Scientist: The target is an O-methyltransferase from the tick Rhipicephalus sanguineus, and the site is a set of largely hydrophobic strands with their neighbouring loops and helices.

The target sequence is: MGDTAELQLFDILLKAIGARNYLEIADLIAQGKSNSFDFVFIDANKESSDDYYERSLQLVRRNGIIAIDNVLWHTRTFNPNINDPRTEATRRLNRKLATDERVQISMVPIGDGVTLVLKK

The starting 88-residue minibinder is: SEEIEKFIENAADQIVELVYSLDKDEDIVFAIEFNPPELSEEKRKKFLKKMLEIVSLIKKARKEKIDSEETREKFRKKIIKVLEEMAN

Predicted structure:
Amino acid sequence: MGDTAELQLFDILLKAIGARNYLEIADLIAQGKSNSFDFVFIDANKESSDDYYERSLQLVRRNGIIAIDNVLWHTRTFNPNINDPRTEATRRLNRKLATDERVQISMVPIGDGVTLVLKK
Amino acid sequence: SEEIEKFIENAADQIVELVYSLDKDEDIVFAIEFNPPELSEEKRKKFLKKMLEIVSLIKKARKEKIDSEETREKFRKKIIKVLEEMAN
Repeated sequence: MGDTAELQLFDILLKAIGARNYLEIADLIAQGKSNSFDFVFIDANKESSDDYYERSLQLVRRNGIIAIDNVLWHTRTFNPNINDPRTEATRRLNRKLATDERVQISMVPIGDGVTLVLKK
Repeated sequence: SEEIEKFIENAADQIVELVYSLDKDEDIVFAIEFNPPELSEEKRKKFLKKMLEIVSLIKKARKEKIDSEETREKFRKKIIKVLEEMAN
């Protein structure tokens, strides 16, 4: 099988989800699109990030990747004197990901950090 | 190849709309599906690298917050270039 021939056989389907709410993601799951996506990027408010993560984990296939933005968020998560809800939500997700047996994680230094999540 | 070029341009247009039609406080989630989905390890690494380049471009455009026909077209051309490199 030739490497360039594989790309000619792909239909690349980009779906942009302007997810101000979870209904758009839930619609994709209802349409039978769970376990069908190769890549999901989340740049979302921190209070909702766990819900976006859980739903994105349903959307991606095994070996699919979720990229989650702003996990370090200007080093705020390391400062014990910063306790606003957005920073606390980020800390909670980071702790969840660190022990989540459904995934493997890696951190890449883009902006404030991007966590790459590989679905097993 | 003309079908691939049209697909890439449409994908770039969707990414531009995602970035510039939303307020800075609004969430961005986007997802990509290959059909068929199986990739060699080398192609998976190339795909991830290109997706991270797109993520970087999106983050920069959102941070700059300048919305004009000129800035949209500059951003669109950068996205197209990355998608073309991914398709090759």

How do they meet?

Colleague: The structures and effects we discuss are a model's predictions, plausible but untested by experiment. The binder's strand, residues 28 to 33, pairs with the target's backbone between Asp38 and Asp43, while its first two helices cover nearby side chains.

Scientist: What do Phe30Lys, Leu48Ala and Lys59His do to the binder?

Colleague: Predicted binding is far weaker, with no reliable placement. In the parent, meaning the best design so far, strand residue Phe30 lies against target Phe39 and Phe41. In helix 2, Leu48 meets target Ile65 and Lys59 forms a salt bridge with target Asp69. Disrupting any of these could be responsible.

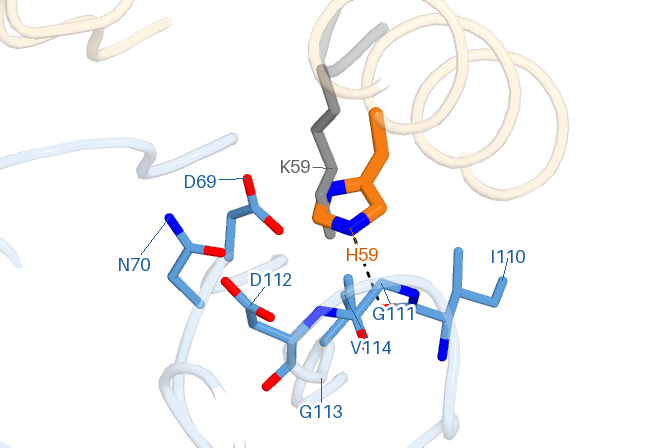
Lys59His near target Asp69 and Ile110, with the old side chain gray, the new one orange and target residues blue. Dashes in these pictures mark polar contacts in a single prediction; the text follows the consensus of the predictions, so the two can differ.

Scientist: What about Phe7Trp, Asn35Ile and Lys43Asn?

Colleague: They are predicted to be strongly deleterious, leaving the binding mode uncertain. Phe7 in helix 1 and Asn35 in a loop only graze the target in the parent. Asparagine cannot keep Lys43's salt bridge from helix 2 to target Glu6, which may contribute.

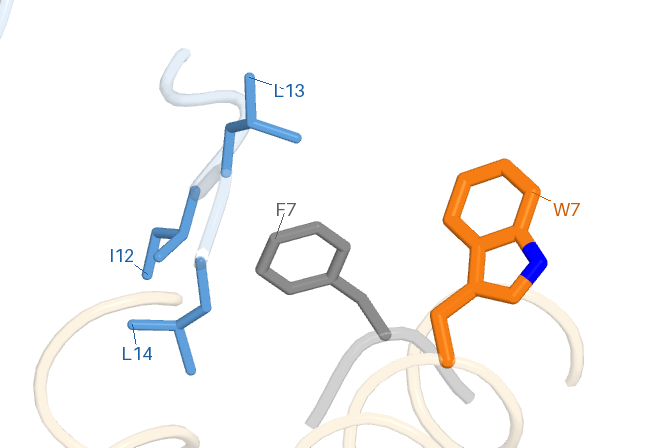
Phe7Trp, overlaid on the parent's pose, near target Ile12, Leu13 and Leu14.

Scientist: And Asp27Ile, Val29Ala and Pro37Asp?

Colleague: Predicted affinity is lower. Loop residue 27 loses its hydrogen bonds to target Asn45 and Tyr52, though isoleucine touches target Lys46 and Tyr52. Shrinking strand residue Val29 gives up most of its packing against target Ala19, Ile42 and Tyr52. Loop position 37 has no lasting contact either way.

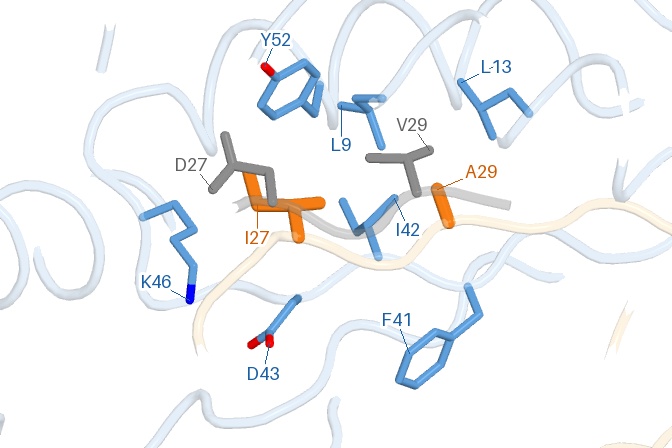
Asp27Ile and Val29Ala with target Ile42, Lys46 and Tyr52.

Scientist: How do Phe7Tyr, Ile28Glu and Ala31Val fare?

Colleague: The modelled interface deteriorates. Tyr7 gains contact with target Phe10 and Leu14, and Val31 with target Ile17 and Val40. However, Glu28 puts negative charge beside target Asp43, and the binder shifts, losing strand contacts with target Asp38, Phe39 and Ile42. These costs may outweigh the gains.

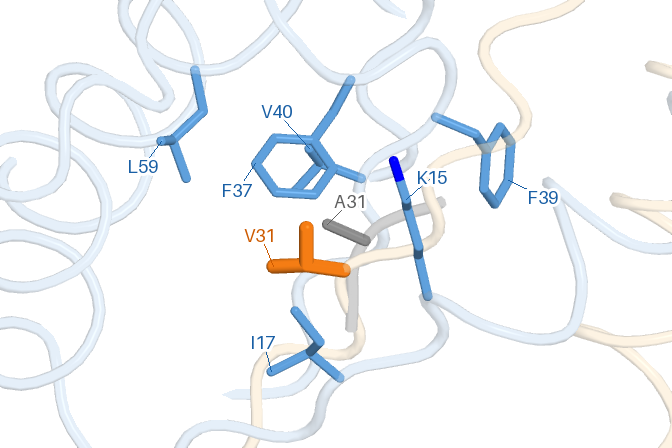
Ala31Val among target Ile17, Phe37 and Val40.

Scientist: Suppose Asp27Ile comes with Ala31Asp?

Colleague: Predicted binding is greatly reduced, and no dependable arrangement emerges. Isoleucine lacks Asp27's hydrogen-bonding side chain, while Asp31 brings charge to where alanine rests against target Phe37, probably a poor environment for it.

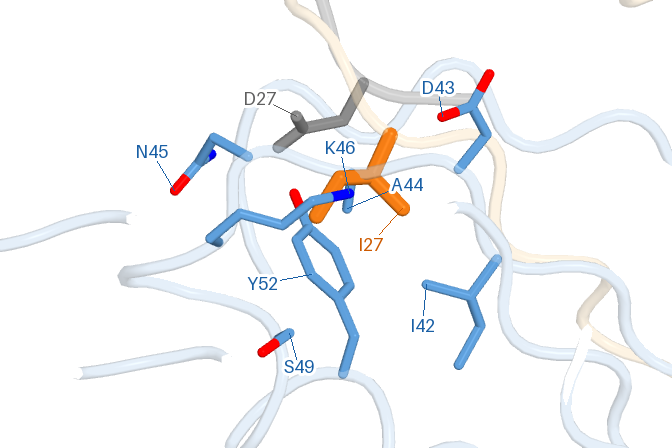
Asp27Ile, overlaid on the parent's pose, near target Asn45 and Tyr52.

Scientist: What happens with Leu18Glu, Lys43Val and Leu83Phe?

Colleague: Predicted affinity is much lower, and the binder's position is unresolved. Leu18's hydrophobic contact from helix 1 to target Ala16 and Lys43's salt bridge are both plausible losses. Leu83, in helix 3, has no consistent target partner in the parent.

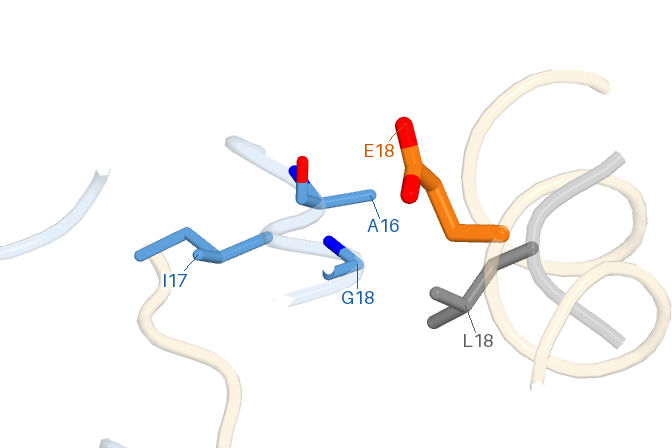
Leu18Glu, overlaid on the parent's pose, beside target Ala16, Ile17 and Gly18.

Scientist: And Asp27Phe with Asn35Arg?

Colleague: This pair is predicted to be highly deleterious. Without a trustworthy placement the cause is uncertain, but phenylalanine cannot reproduce Asp27's side-chain hydrogen bonds, and Arg35 adds bulk and charge near target Leu9 and Phe10.

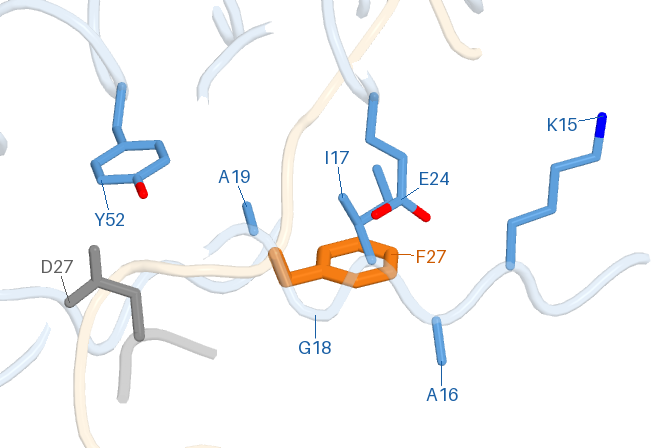
Asp27Phe, overlaid on the parent's pose, with target Ala19, Glu24 and Tyr52.

Scientist: What about Gln14Glu and Leu39Tyr?

Colleague: Predicted binding is stronger, and this design becomes the parent. Position 14 in helix 1 brushes target Leu14 before and after. Loop residue Tyr39 now just reaches target Arg61, and binder Pro37 gains contact with target Leu9. Such small changes don't clearly explain the gain.

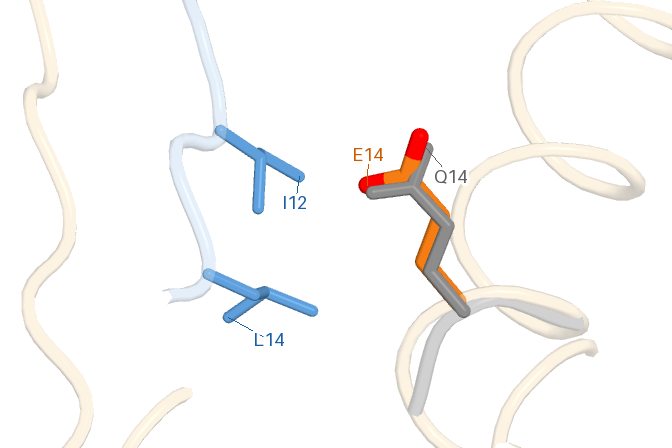
Gln14Glu near target Ile12 and Leu14, with the old binder overlaid on the new pose.

Scientist: How do Ile32Leu, Tyr39Arg and Leu48Val compare with that parent?

Colleague: Predicted binding is reduced. In a shifted pose, Leu32 keeps its strand pairing but loses target Leu14, while the shorter Val48 loses target Phe39 and scarcely reaches target Ile65. Arg39 forms a salt bridge with target Asp38 but approaches the like-charged target Arg61. Looser packing or repulsion could be responsible.

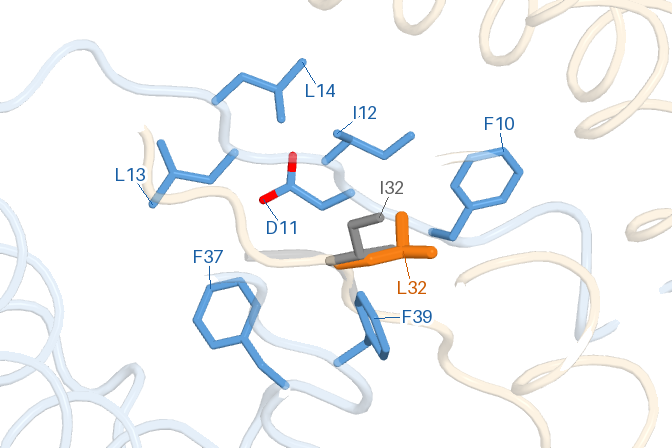
Ile32Leu with target Ile12, Leu14 and Phe39.

Scientist: And Phe7Tyr, Leu83Phe and Ala87Ile?

Colleague: The modelled interface improves, so all three carry forward. The binder shifts, and its Tyr7, Ile8 and Phe83 gather around target Leu14, with Tyr7 also meeting target Leu13. Previously, positions 7 and 83 only skimmed the target. Binder Glu14 gains a hydrogen bond to target Gly18's backbone, while position 87 loses target Leu7. Better burial of target Leu14 may explain the gain, though no single mutation can be credited.

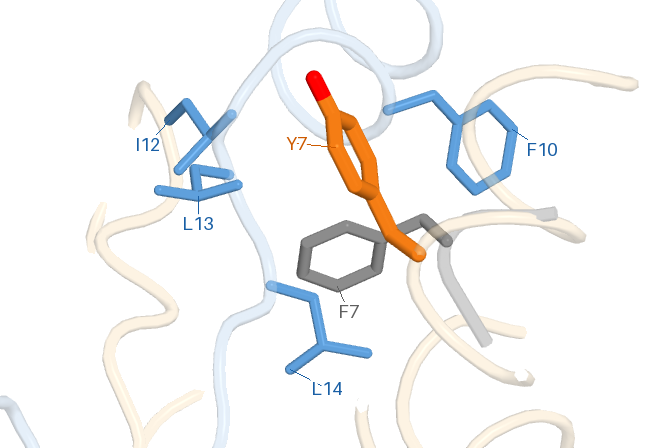
Phe7Tyr near target Leu13 and Leu14, with the old binder overlaid on the new pose.

Scientist: What do Ile28Glu, Tyr39Val and Ser56Glu do?

Colleague: Predicted affinity is far lower. Glu28 keeps the backbone bond to target Asp43, and Glu56 in helix 2 newly meets target Ile110, but Val39 loses target Arg61. Binder Tyr7 and Ile8 also leave target Leu14, and binder Glu14 loses its hydrogen bond. New contacts elsewhere apparently don't compensate.

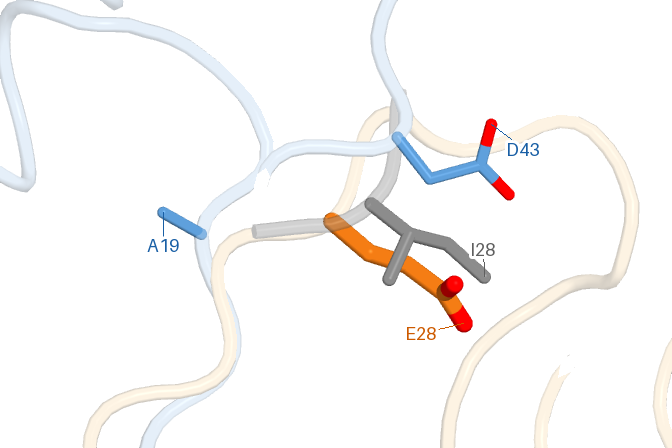
Ile28Glu with target Ala19 and Asp43.

Scientist: How about Leu18Glu with Leu48Ile?

Colleague: Predicted binding is much weaker, with no convincing docked arrangement. The parent's Leu18 rests on target Gly18, and its Leu48 against target Ile65 and Leu116. Added charge at the former or altered branching at the latter might spoil the fit.

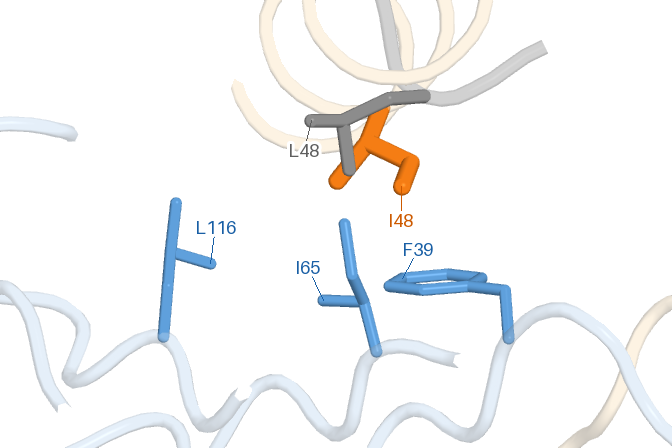
Leu48Ile with target Phe39, Ile65 and Leu116.

Scientist: And Leu18Glu together with Ile28Glu and Ser56Glu?

Colleague: The modelled interface deteriorates sharply. Glu18 gains a salt bridge to target Arg20 and Glu56 contacts target Ile110, but Glu28 sits near the negative target Asp43, suggesting repulsion.

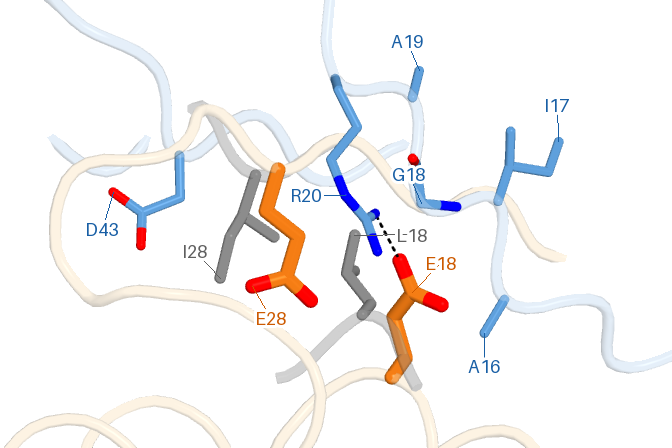
Ile28Glu and Leu18Glu with target Ala16, Arg20 and Asp43.

Scientist: What follows from Ala31Gly and Phe47Ile?

Colleague: Predicted binding is greatly reduced. Gly31 retains the backbone bond to target Ile17 but has no side chain to meet target Phe37. In helix 2, Ile47 loses the ring's contacts with target Asp38 and Phe39. Helix 1 loses contacts too. Reduced packing is a likely cause, and glycine may also loosen the strand.

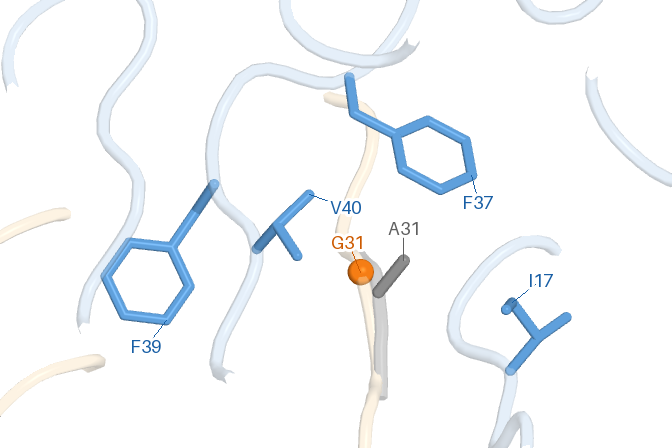
Ala31Gly near target Ile17 and Phe37.

Scientist: What about just Ile28Glu and Ser56Glu?

Colleague: They are predicted to be strongly deleterious, even without mutations at 18 or 39. Glu28 again neighbours target Asp43, Glu56 only grazes target Ile110, and contacts with target Ala16, Gly18 and Arg61 are lost. Every design with Glu28 fares worse, consistent with repulsion, but it never appears alone.

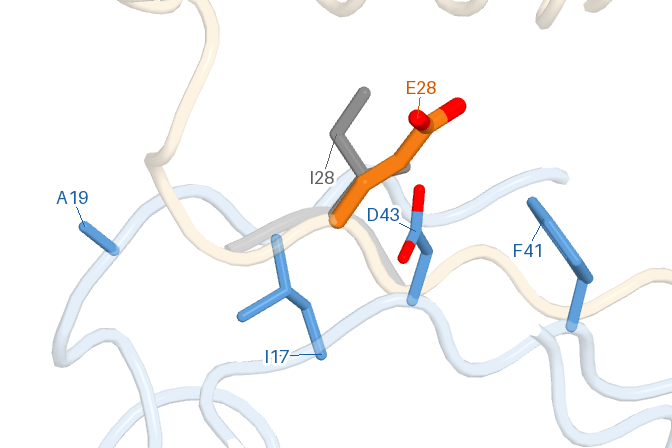
Ile28Glu near target Phe41 and Asp43.

Scientist: And Leu22Ile, Glu33Lys and Val55Ile?

Colleague: Predicted binding is essentially unchanged, so the parent stays. Loop residue 22 loses target Arg20. Strand residue 33 trades its salt bridge to target Lys33 and backbone bond to target Lys15 for contacts with target Asp11. Ile55 in helix 2 still covers target Phe39 and Phe41. The pose shifts, moving binder Tyr7 onto target Leu7, and gains may balance losses.

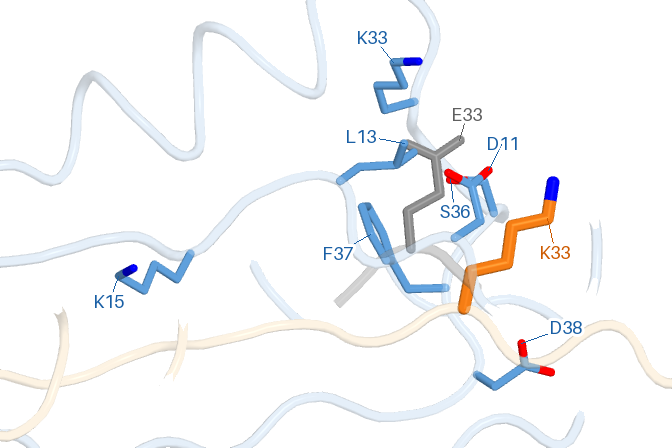
Glu33Lys with target Asp11, Lys15, Lys33 and Phe37.

Scientist: Which design is best overall?

Colleague: The one carrying Phe7Tyr, Gln14Glu, Leu39Tyr, Leu83Phe and Ala87Ile. Its predicted binding is far stronger than the starting design's, with moderate confidence in the interface.

Its sequence is: SEEIEKYIENAADEIVELVYSLDKDEDIVFAIEFNPPEYSEEKRKKFLKKMLEIVSLIKKARKEKIDSEETREKFRKKIIKVFEEMIN

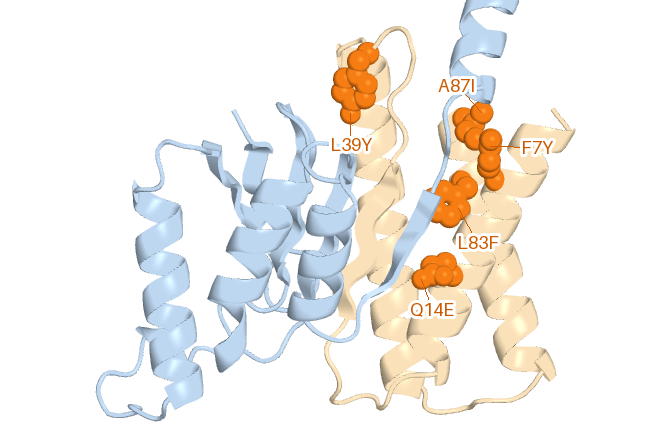
The final complex, with the target pale blue, the binder pale orange and side chains that differ from the start as orange spheres.

Scientist: So what does this target want from a binder?

Colleague: The predictions favor a strand at 28 to 33 that pairs with the target's backbone on both sides, along Lys15 to Ala19 and Asp38 to Asp43. They favor hydrophobic side chains at binder 29 to 32, 47, 48, 51, 52 and 55, covering target Phe37, Phe39, Phe41 and their neighbours. Aromatic residues at binder 7 and 83 appear to suit target Leu14.

Around that core, the favored design keeps Asp27 hydrogen-bonded to target Asn45 and Tyr52, Glu14 bonded to target Gly18, and Tyr39 against target Arg61. Its positive Lys59 and Arg62 face target Asp69 and Asp43, respectively.

The predictions argue against negative charge at binder 28, charge at 30 or 31, hydrophobic replacements for Asp27, and smaller side chains at 29, 31, 47 or 48. Because the mutations come in groups, each single-position preference remains an inference.